# Interface changes in a minibinder against SarZ

The target is the HTH-type transcriptional regulator SarZ from Gammaproteobacteria.

Target sequence: MSETNEETMLRLDNQVCFALYSATNAMVRAYRPMLKALDLTYPQYLAMLVFWQQDEISVKVLGEQLHLDSGTLTPLLKRLELKGLIRRDRSKEDERARILCLTDVGLALKDQAKDIPINMFCQAGLPKEELLMMKASCEALLDNLKN

Starting binder sequence: SVDVSKFSKAERKAYLKELYARFDDAFKQFFYDMATGRTGATGPAAKAKLLYEAEDTAYNVMMLLEEAEYGLEETGDDEDFEENIAHAQEELN

Computed backbone of the complex, before any changes:
Amino acid sequence: MSETNEETMLRLDNQVCFALYSATNAMVRAYRPMLKALDLTYPQYLAMLVFWQQDEISVKVLGEQLHLDSGTLTPLLKRLELKGLIRRDRSKEDERARILCLTDVGLALKDQAKDIPINMFCQAGLPKEELLMMKASCEALLDNLKN
Amino acid sequence: SVDVSKFSKAERKAYLKELYARFDDAFKQFFYDMATGRTGATGPAAKAKLLYEAEDTAYNVMMLLEEAEYGLEETGDDEDFEENIAHAQEELN
């Protein structure tokens, strides 16, 4: 008998948290070569995924969807704007409100990104069912930790 | 609070590697402290809040370091590097 139940639970808790951290780092690294071809960083890619689904959004809404604070978003949005992929504009419904809008160049980039999710599924090497279960588990964990 | 404005490109690369290592070590230490009760958090709610804050910090720092590394390799934009590093250091505090 090598361990108590409490020692086992402490090691298990540490393994789960560290596994999530390690997997996230590995995923970010796996994206890098594919994103370099598009001249995007991973956080820039995440922002573009939102813009391709939901144009004309505020910085606040973007931060909520990506779980990034405004200080983290500011430099990546500045870079996306300098690249001509997005622009800042006034809301059609309220001219005093500022929104982020996709440019024609930014929209066209979507076609070049089509293969990225497919390539990541192939690199993951896991059945789709297992990836969906992993997603559900991560979402449940996030909801539980927020409360 | 290290001032990187005077760093050469090579010094910025070395510092970025150091930050990745220090971040990784700090994250491991945090999980060890949670597992051994050394965080000072008592009760399930305080522990959950601490873990959420740590995960949020790690995620934001990871994204900022990605931006800084890309900037050094592709653009050389000194303002982007300094801004990303300053915010990453702020998040770690």
């Amino acid at each position: 008998m090598s361990e108590t139940n409490e020692e086992t639970m402490l090691r298990l808790d540490n393994q789960v948290c560290f596994a999530l951290y390690s997997a996230t780092n590995a995923m970010v690294r796996a994206y890098r070569p594919m994103l370099k071809a598009l001249d995007l960083t991973y956080p820039q890619y995440l922002a573009m995924l939102v813009f391709w689904q939901q144009d004309e959004i505020s910085v606040k809404v973007l931060g909520e969807q990506l779980h990034l604070d405004s200080g983290t978003l500011t430099p990546l949005l500045k870079r996306l704007e300098l690249k001509g992929l997005i622009r800042r504009d006034r809301s059609k419904e309220d001219e005093r409100a500022r929104i982020l809008c996709l440019t024609d160049v930014g929209l066209a980039l979507k076609d070049q990104a089509k293969d990225i999710p497919i390539n990541m599924f192939c690199q993951a090497g896991l059945p789709k069912e297992e990836l969906l279960m992993m997603k559900a588990s991560c979402e449940a964990l996030l909801d539980n930790l927020k409360n | 609070s290290v001032d990187v404005s005077k760093f050469s490109k090579a010094e910025r690369k070395a510092y970025l590697k150091e930050l990745y290592a220090r971040f990784d070590d700090a994250f491991k230490q945090f999980f060890y402290d949670m597992a051994t009760g050394r965080t000072g958090a008592t009760g399930p709610a305080a522990k959950a809040k601490l873990l959420y804050e740590a995960e949020d910090t790690a995620y934001n720092v990871m994204m900022l370091l990605e931006e800084a590394e890309y900037g050094l390799e592709e653009t050389g934009d000194d303002e982007d590097f300094e801004e990303n590093i300053a915010h990453a250091q702020e998040e770690l505090n």

All structures and binding outcomes described here are computed predictions, and none comes from an experiment.

## Contacts near target T72 and L10

Step 1 changes the binder from L to F at position 64, in helix 2, and from H to F at position 87, in helix 3. The original residues rest against target T72 and G71, respectively. The result is a large predicted loss, and the starting design is kept. The variant cannot be placed reliably on the target, so contacts offer no explanation, although the new rings may crowd this patch.

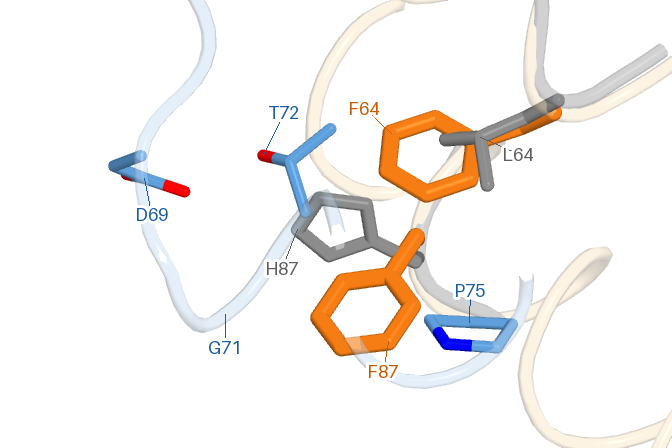
L to F at position 64 and H to F at position 87 near target G71 and T72, with old side chains gray, new ones orange and target residues blue. In every panel, a dashed line is a polar contact in that particular model; the text counts only contacts that most of the models share.

Step 2 combines A to Y at position 48 with L to E at position 64. Binder A48 grazes target L145, while the leucine meets target T72. The score is essentially unchanged, and neither change is kept. The tyrosine finds no lasting partner and the glutamate still contacts target T72, suggesting that position 64 need not be hydrophobic.

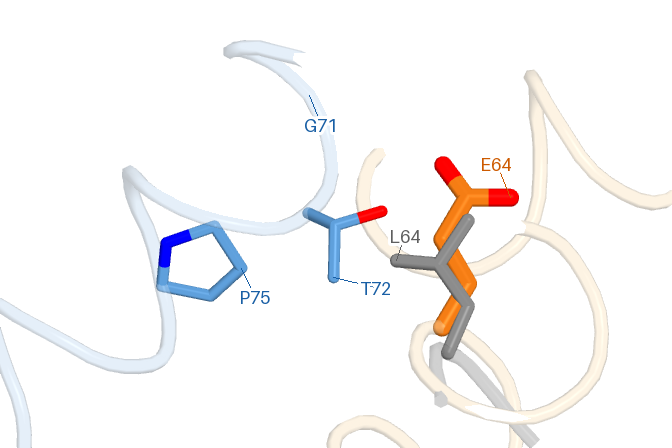
L to E at position 64, beside target G71, T72 and P75.

Step 3 makes L to R at position 64, against target T72, and E to D at position 83, which lightly contacts target K78. The variant scores level with the start and is set aside. The arginine hydrogen-bonds to the target G71 backbone, but binder N84 and H87 lose their packing, which may offset the new bond.

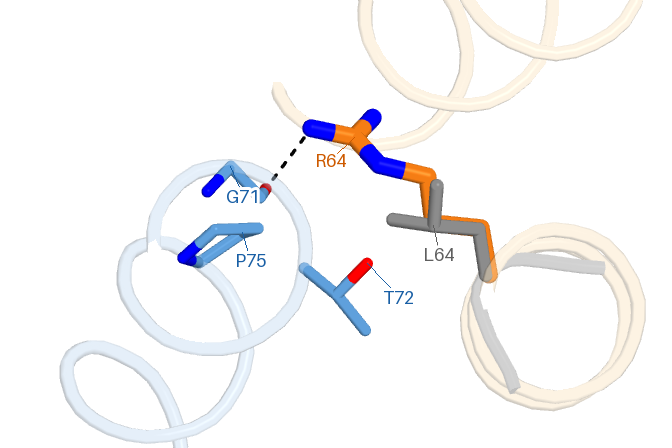
L to R at position 64, with target G71, T72 and P75.

Step 4 alters helix 1 with D to I at position 24 and A to D at position 35. Binder D24 hydrogen-bonds to target Y21, and binder A35 skims target L10. The modelled interface deteriorates sharply. No dependable binding arrangement emerges; losing the hydrogen bond and placing a charge beside a leucine are both possible causes.

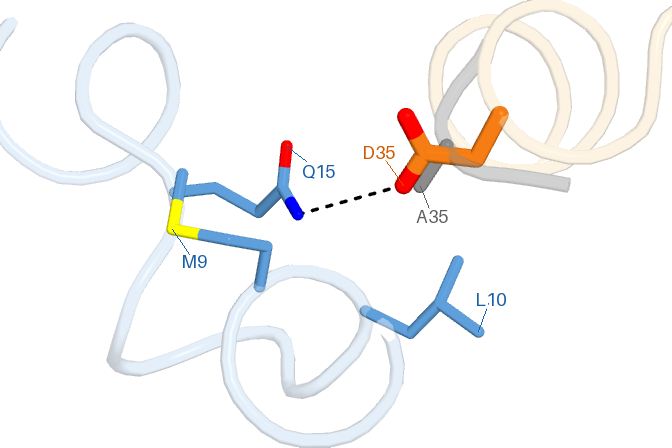
A to D at position 35, near target M9, L10 and Q15.

## The surface from target D39 to R79

Step 5 pairs A to T at position 48, at the edge of target L145, with M to Y at position 63, which nestles among target Y42, P43 and L68. The variant scores far below the start. Its placement is too uncertain to assign contacts, but a rigid ring plausibly fits poorly where flexible methionine sits.

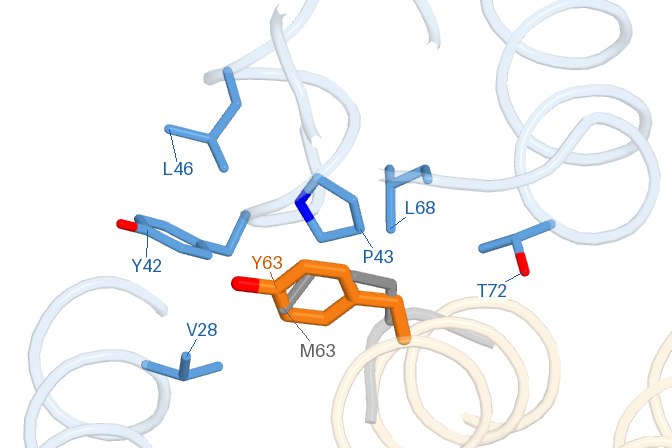
M to Y at position 63, among target Y42, P43 and L68.

Step 6 introduces F to V at position 23 and Y to F at position 70. Binder F23 lies against target Y21; binder Y70 contacts target D39 and T41 and hydrogen-bonds to the aspartate. Predicted binding is about the same, so the start remains the best design so far. The valine scarcely reaches target Y21, and binder F70 keeps its packing without the hydrogen bond. Neither lost interaction appears essential.

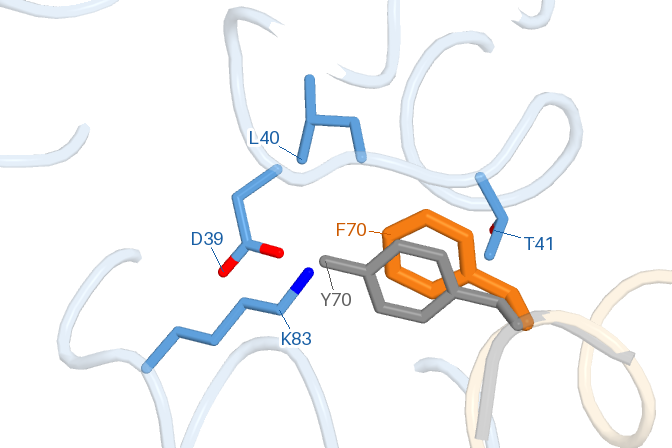
Y to F at position 70, next to target D39, T41 and K83.

Step 7 makes E to F at position 55, in helix 2, and D to Y at position 80, in helix 3. Binder E55 has no consistent target partner, whereas binder D80 forms salt bridges with target K78 and R79. The pair gives a large predicted gain, and both changes are carried forward. Binder F55 now meets target C17 and L20, and binder Y80 lies across target P75, L76 and R79. Covering nonpolar surface probably outweighs the lost salt bridges, though the share due to each ring is unknown.

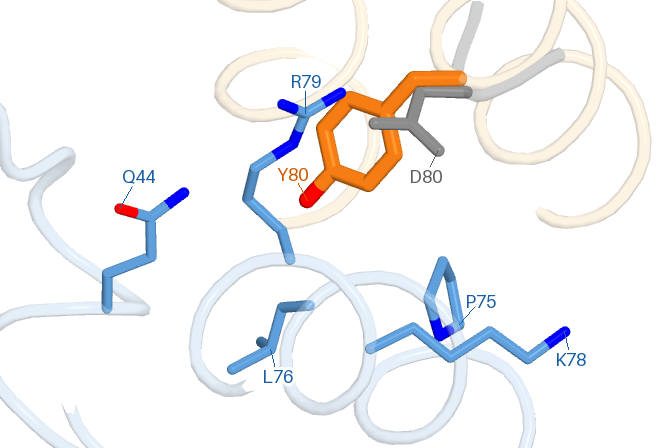
D to Y at position 80, with target P75, L76, K78 and R79.

## Target Y21, the L145 patch and the central pocket

Step 8 changes D to V at position 24 and Y to M at position 52. The aspartate touches and hydrogen-bonds to target Y21, and the tyrosine spans target L142, L145 and K146. The variant is inferior by the score and is dropped. Valine cannot make the side-chain hydrogen bond, and methionine misses target L142. Either reduction in contact could account for the loss.

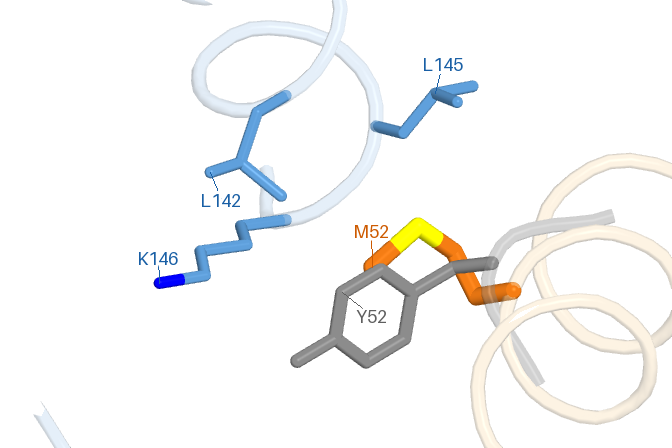
Y to M at position 52, facing target L142, L145 and K146.

Step 9 makes D to W at position 24, the partner of target Y21, and M to W at position 63, which contacts target Y42, P43 and L68. Together they are predicted to weaken binding greatly. Binder W24 meets target F18 and Y21, and binder W63 reaches additional target residues, including L46, L73 and L76. However, binder N60 loses its hydrogen bond to the target D69 backbone and its contact with target L68. The added bulk may displace well-fitted neighbors, so touching more residues need not help.

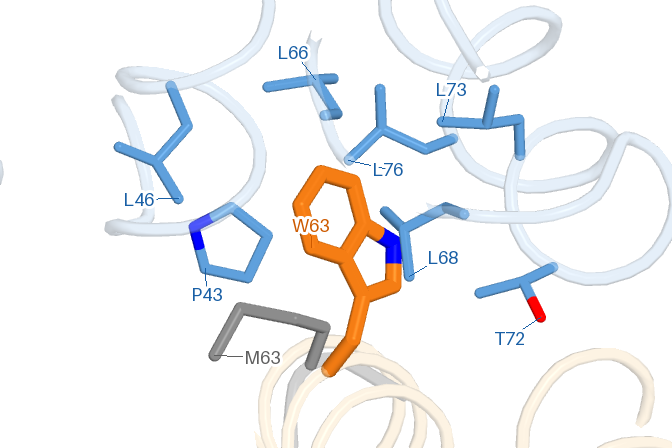
M to W at position 63, among target P43, L46, L68, L73 and L76.

Step 10 combines F to Y at position 23, against target Y21, with Y to R at position 32, which has no regular target contact. There is no clear predicted gain or loss, and neither is retained. The new tyrosine adds a hydrogen bond to target N25, while the arginine stays unengaged. The bond may do little more than replace one with water.

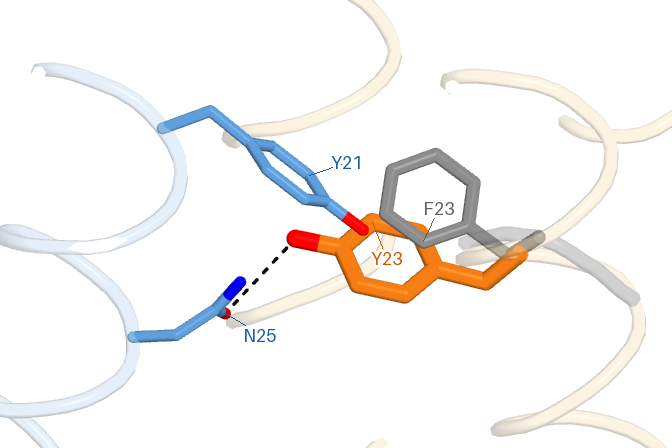
F to Y at position 23, beside target Y21 and N25.

Step 11 changes E to Y at position 66 and E to Y at position 74, both in helix 2. Binder E66 contacts target V28 and P43 and pairs with target R32; binder E74 pairs with target K36. The score holds steady, and the glutamates stay. Both salt bridges disappear in the variant, but binder Y66 preserves the nonpolar contacts, suggesting that these charge pairs are dispensable.

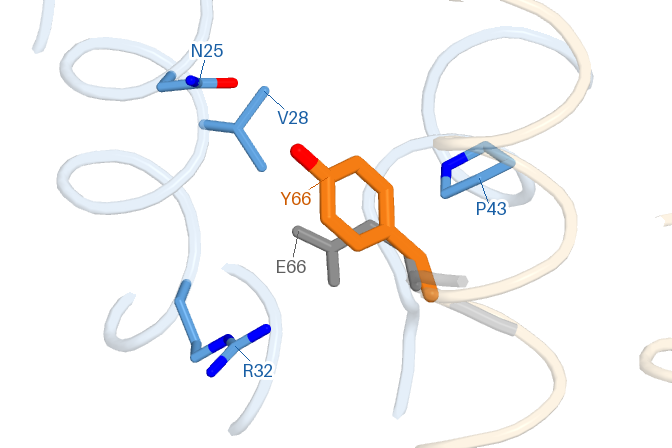
E to Y at position 66, near target V28, R32 and P43.

Step 12 makes L to E at position 51 and E to N at position 66. The leucine sits against target C17 and L145, and the original glutamate against target V28, R32 and P43. The modelled interface deteriorates. Binder E51 gives up the hydrophobic contacts and lies near target D13, where like charges probably repel. Binder N66 hydrogen-bonds to target R32 but loses its packing, which may also contribute.

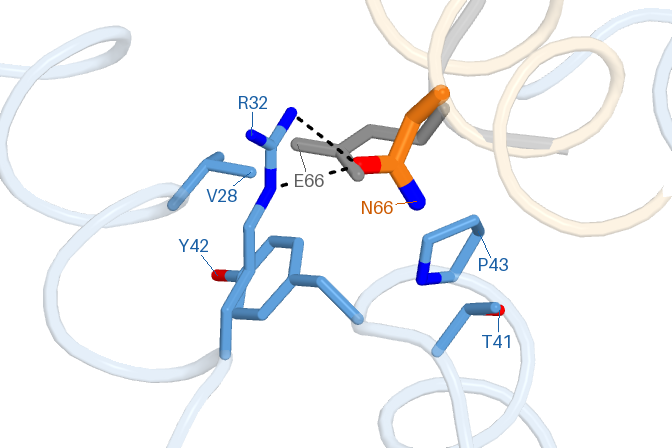
E to N at position 66, with target V28, R32 and P43.

Step 13 pairs D to Y at position 24, hydrogen-bonded to target Y21, with Y to D at position 52, which covers target L142, L145 and K146. A large predicted loss follows. Binder Y24 contacts target F18 instead, and binder D52 holds no target residue consistently. A short, charged side chain probably suits the leucine patch poorly, although the hydrogen bond to target Y21 is also gone.

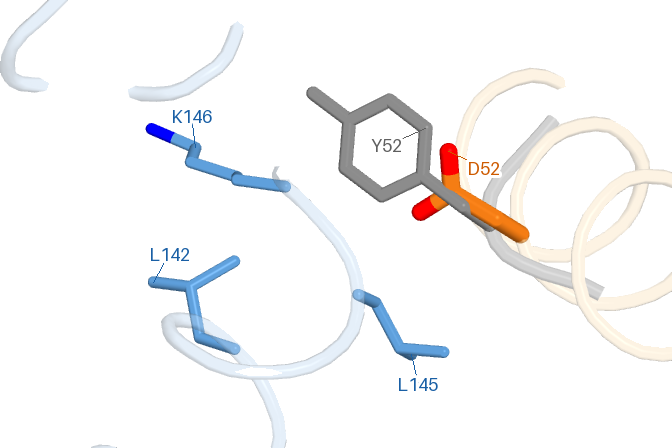
Y to D at position 52, opposite target L142, L145 and K146.

## Target C17 and the loop around H67

Step 14 introduces F to L at position 31 and Y to W at position 59. Binder F31 touches target C17; binder Y59 lies along target H67 and L68 and hydrogen-bonds to the target L66 backbone. The modelled interface improves, making this the best design so far. The leucine contacts target C17 and F18. The tryptophan keeps the tyrosine's interactions and adds target T24, Y42 and L46. Its larger ring plausibly fills the pocket better while still donating a hydrogen bond, but either change may contribute.

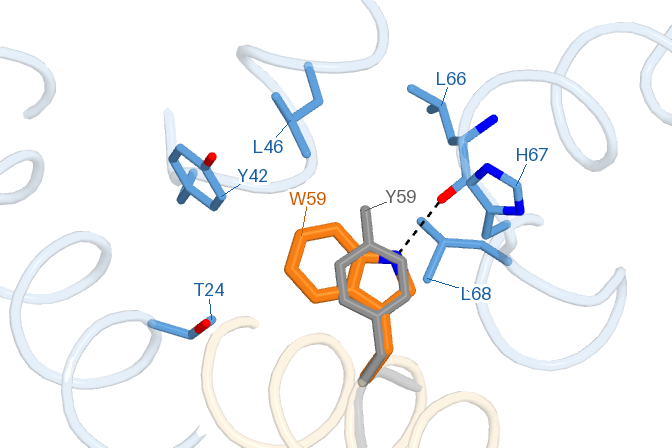
Y to W at position 59, among target T24, Y42, L46, L66, H67 and L68.

Step 15 makes A to L at position 48, which just reaches target L145, and F to G at position 55, which contacts target C17. The variant scores below the best design so far. The leucine settles against target L145, but the glycine makes no lasting contact. Removing the ring and placing flexible glycine within helix 2 likely cost more than the leucine returns.

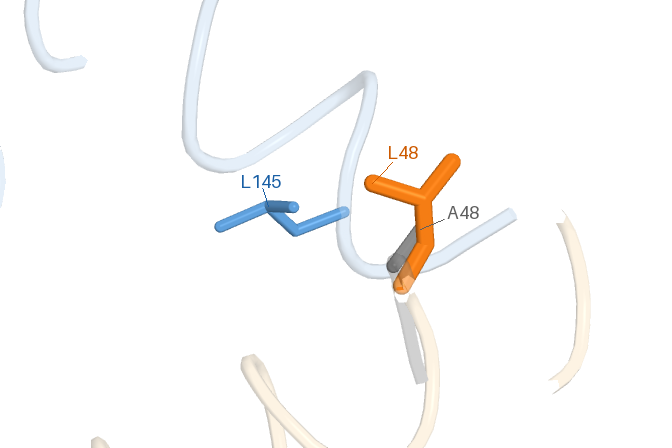
A to L at position 48, beside target L145.

Step 16 changes K to V at position 28 and N to L at position 60. The lysine contacts target L12 and F18. The asparagine lies against target L68 and D69, hydrogen-bonding to the latter's backbone and to target T72. The changes are predicted to weaken binding and are discarded. The valine only brushes target F18, and the leucine meets target T72 without either hydrogen bond. Lost polar anchoring and the shorter reach at position 28 are both plausible reasons.

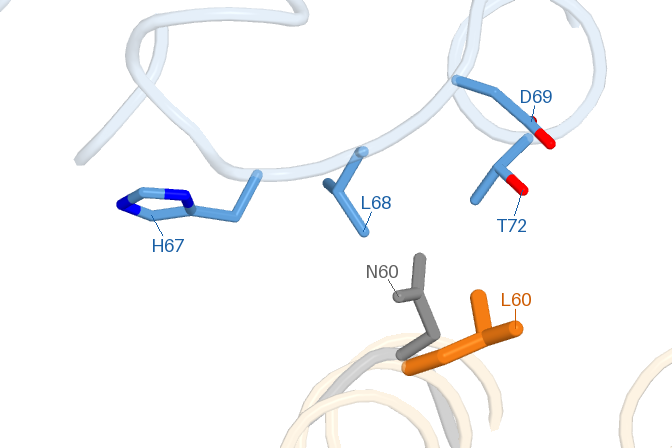
N to L at position 60, near target H67, L68, D69 and T72.

## Polar contacts with target N25, R32 and D69

Step 17 combines F to K at position 23 with E to K at position 91. The phenylalanine rests on target Y21, and the glutamate, in helix 3, sits near the similarly charged target D69. The variant is superior by the score, and both changes are kept. Binder K23 hydrogen-bonds to target Y21 and N25, and binder K91 forms a salt bridge with target D69. Turning repulsion into attraction probably helps, but its effect cannot be separated from that of the new hydrogen bonds.

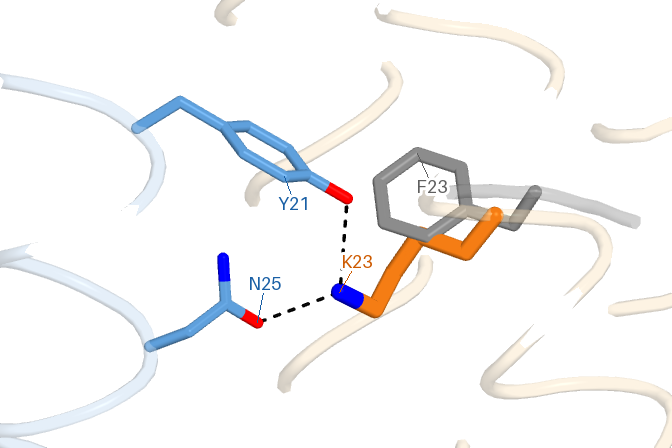
F to K at position 23, with target Y21 and N25.

Step 18 makes E to Q at position 69 and E to M at position 74. The first glutamate forms salt bridges with target R29 and R32, the second with target K36. The score hardly moves, and neither change is adopted. The glutamine has only a glancing contact with target R32, while the methionine leans on target K36. These bridges seem to add little, perhaps because water competes for the charges.

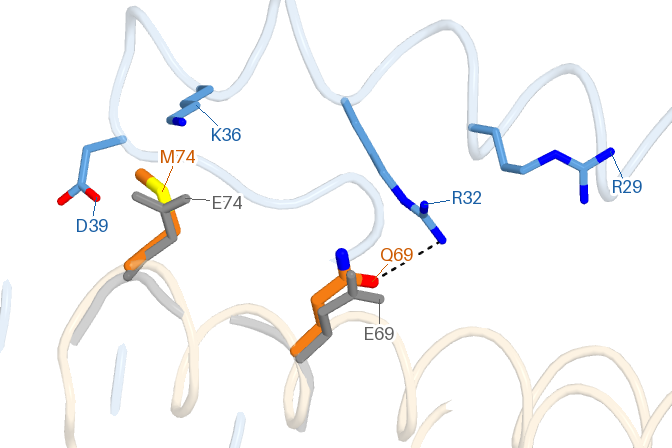
E to Q at position 69 and E to M at position 74, near target R29, R32 and K36.

Step 19 pairs K to R at position 23, hydrogen-bonded to target Y21 and N25, with E to T at position 66, which contacts target V28, R32 and P43. Predicted binding is comparable, and the best design so far stands. The arginine bonds to the same partners, and the threonine fits against target T41 and P43. Retained packing may explain why losing the salt bridge is again tolerated.

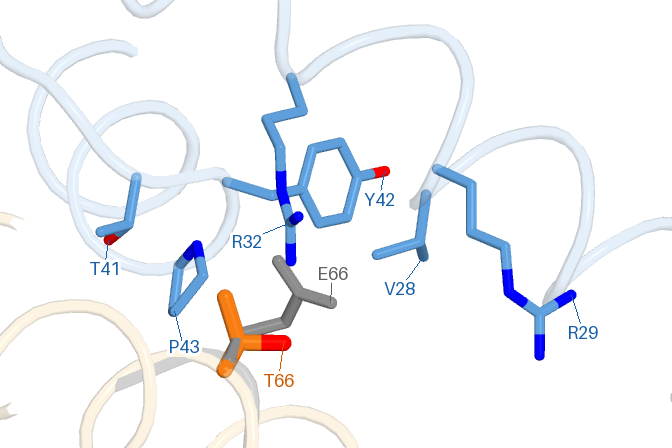
E to T at position 66, among target V28, R32, T41 and P43.

## The interface as a whole

The best design overall comes from step 17. It scores far above the start and has a confidently predicted interface. It carries F to K at position 23, F to L at position 31, E to F at position 55, Y to W at position 59, D to Y at position 80 and E to K at position 91.

Final binder sequence: SVDVSKFSKAERKAYLKELYARKDDAFKQFLYDMATGRTGATGPAAKAKLLYEAFDTAWNVMMLLEEAEYGLEETGDDEYFEENIAHAQEKLN

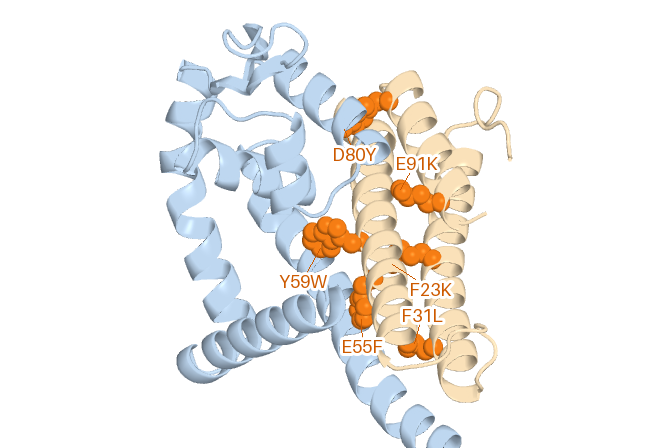
The final complex, with the target pale blue, the binder pale orange and side chains that differ from the start as orange spheres.

Because every step changes two residues, preferences at single positions are inferences. The predictions favor a largely hydrophobic face on binder helix 2: L51, Y52 and F55 cover the surface formed by target C17, L20, L142 and L145, while a large aromatic at position 59 and a flexible methionine at position 63 fit around target Y42 and L68. Binder L31 and Y80 extend this coverage to target F18 and P75.

The favored polar groups are binder D24 at target Y21, binder N60 at target D69 and T72, a long hydrogen-bond donor at position 23, and a positive charge at position 91 opposite target D69. Binder E67 hydrogen-bonds to target T41 and Q44, but its importance is untested. Salt bridges from binder positions 66, 69 and 74 appear replaceable.

The predictions disfavor acidic residues at binder positions 35, 51 and 52, glycine at 55, hydrophobic replacements at 24 and 60, aromatic bulk at 63, and paired phenylalanines at 64 and 87.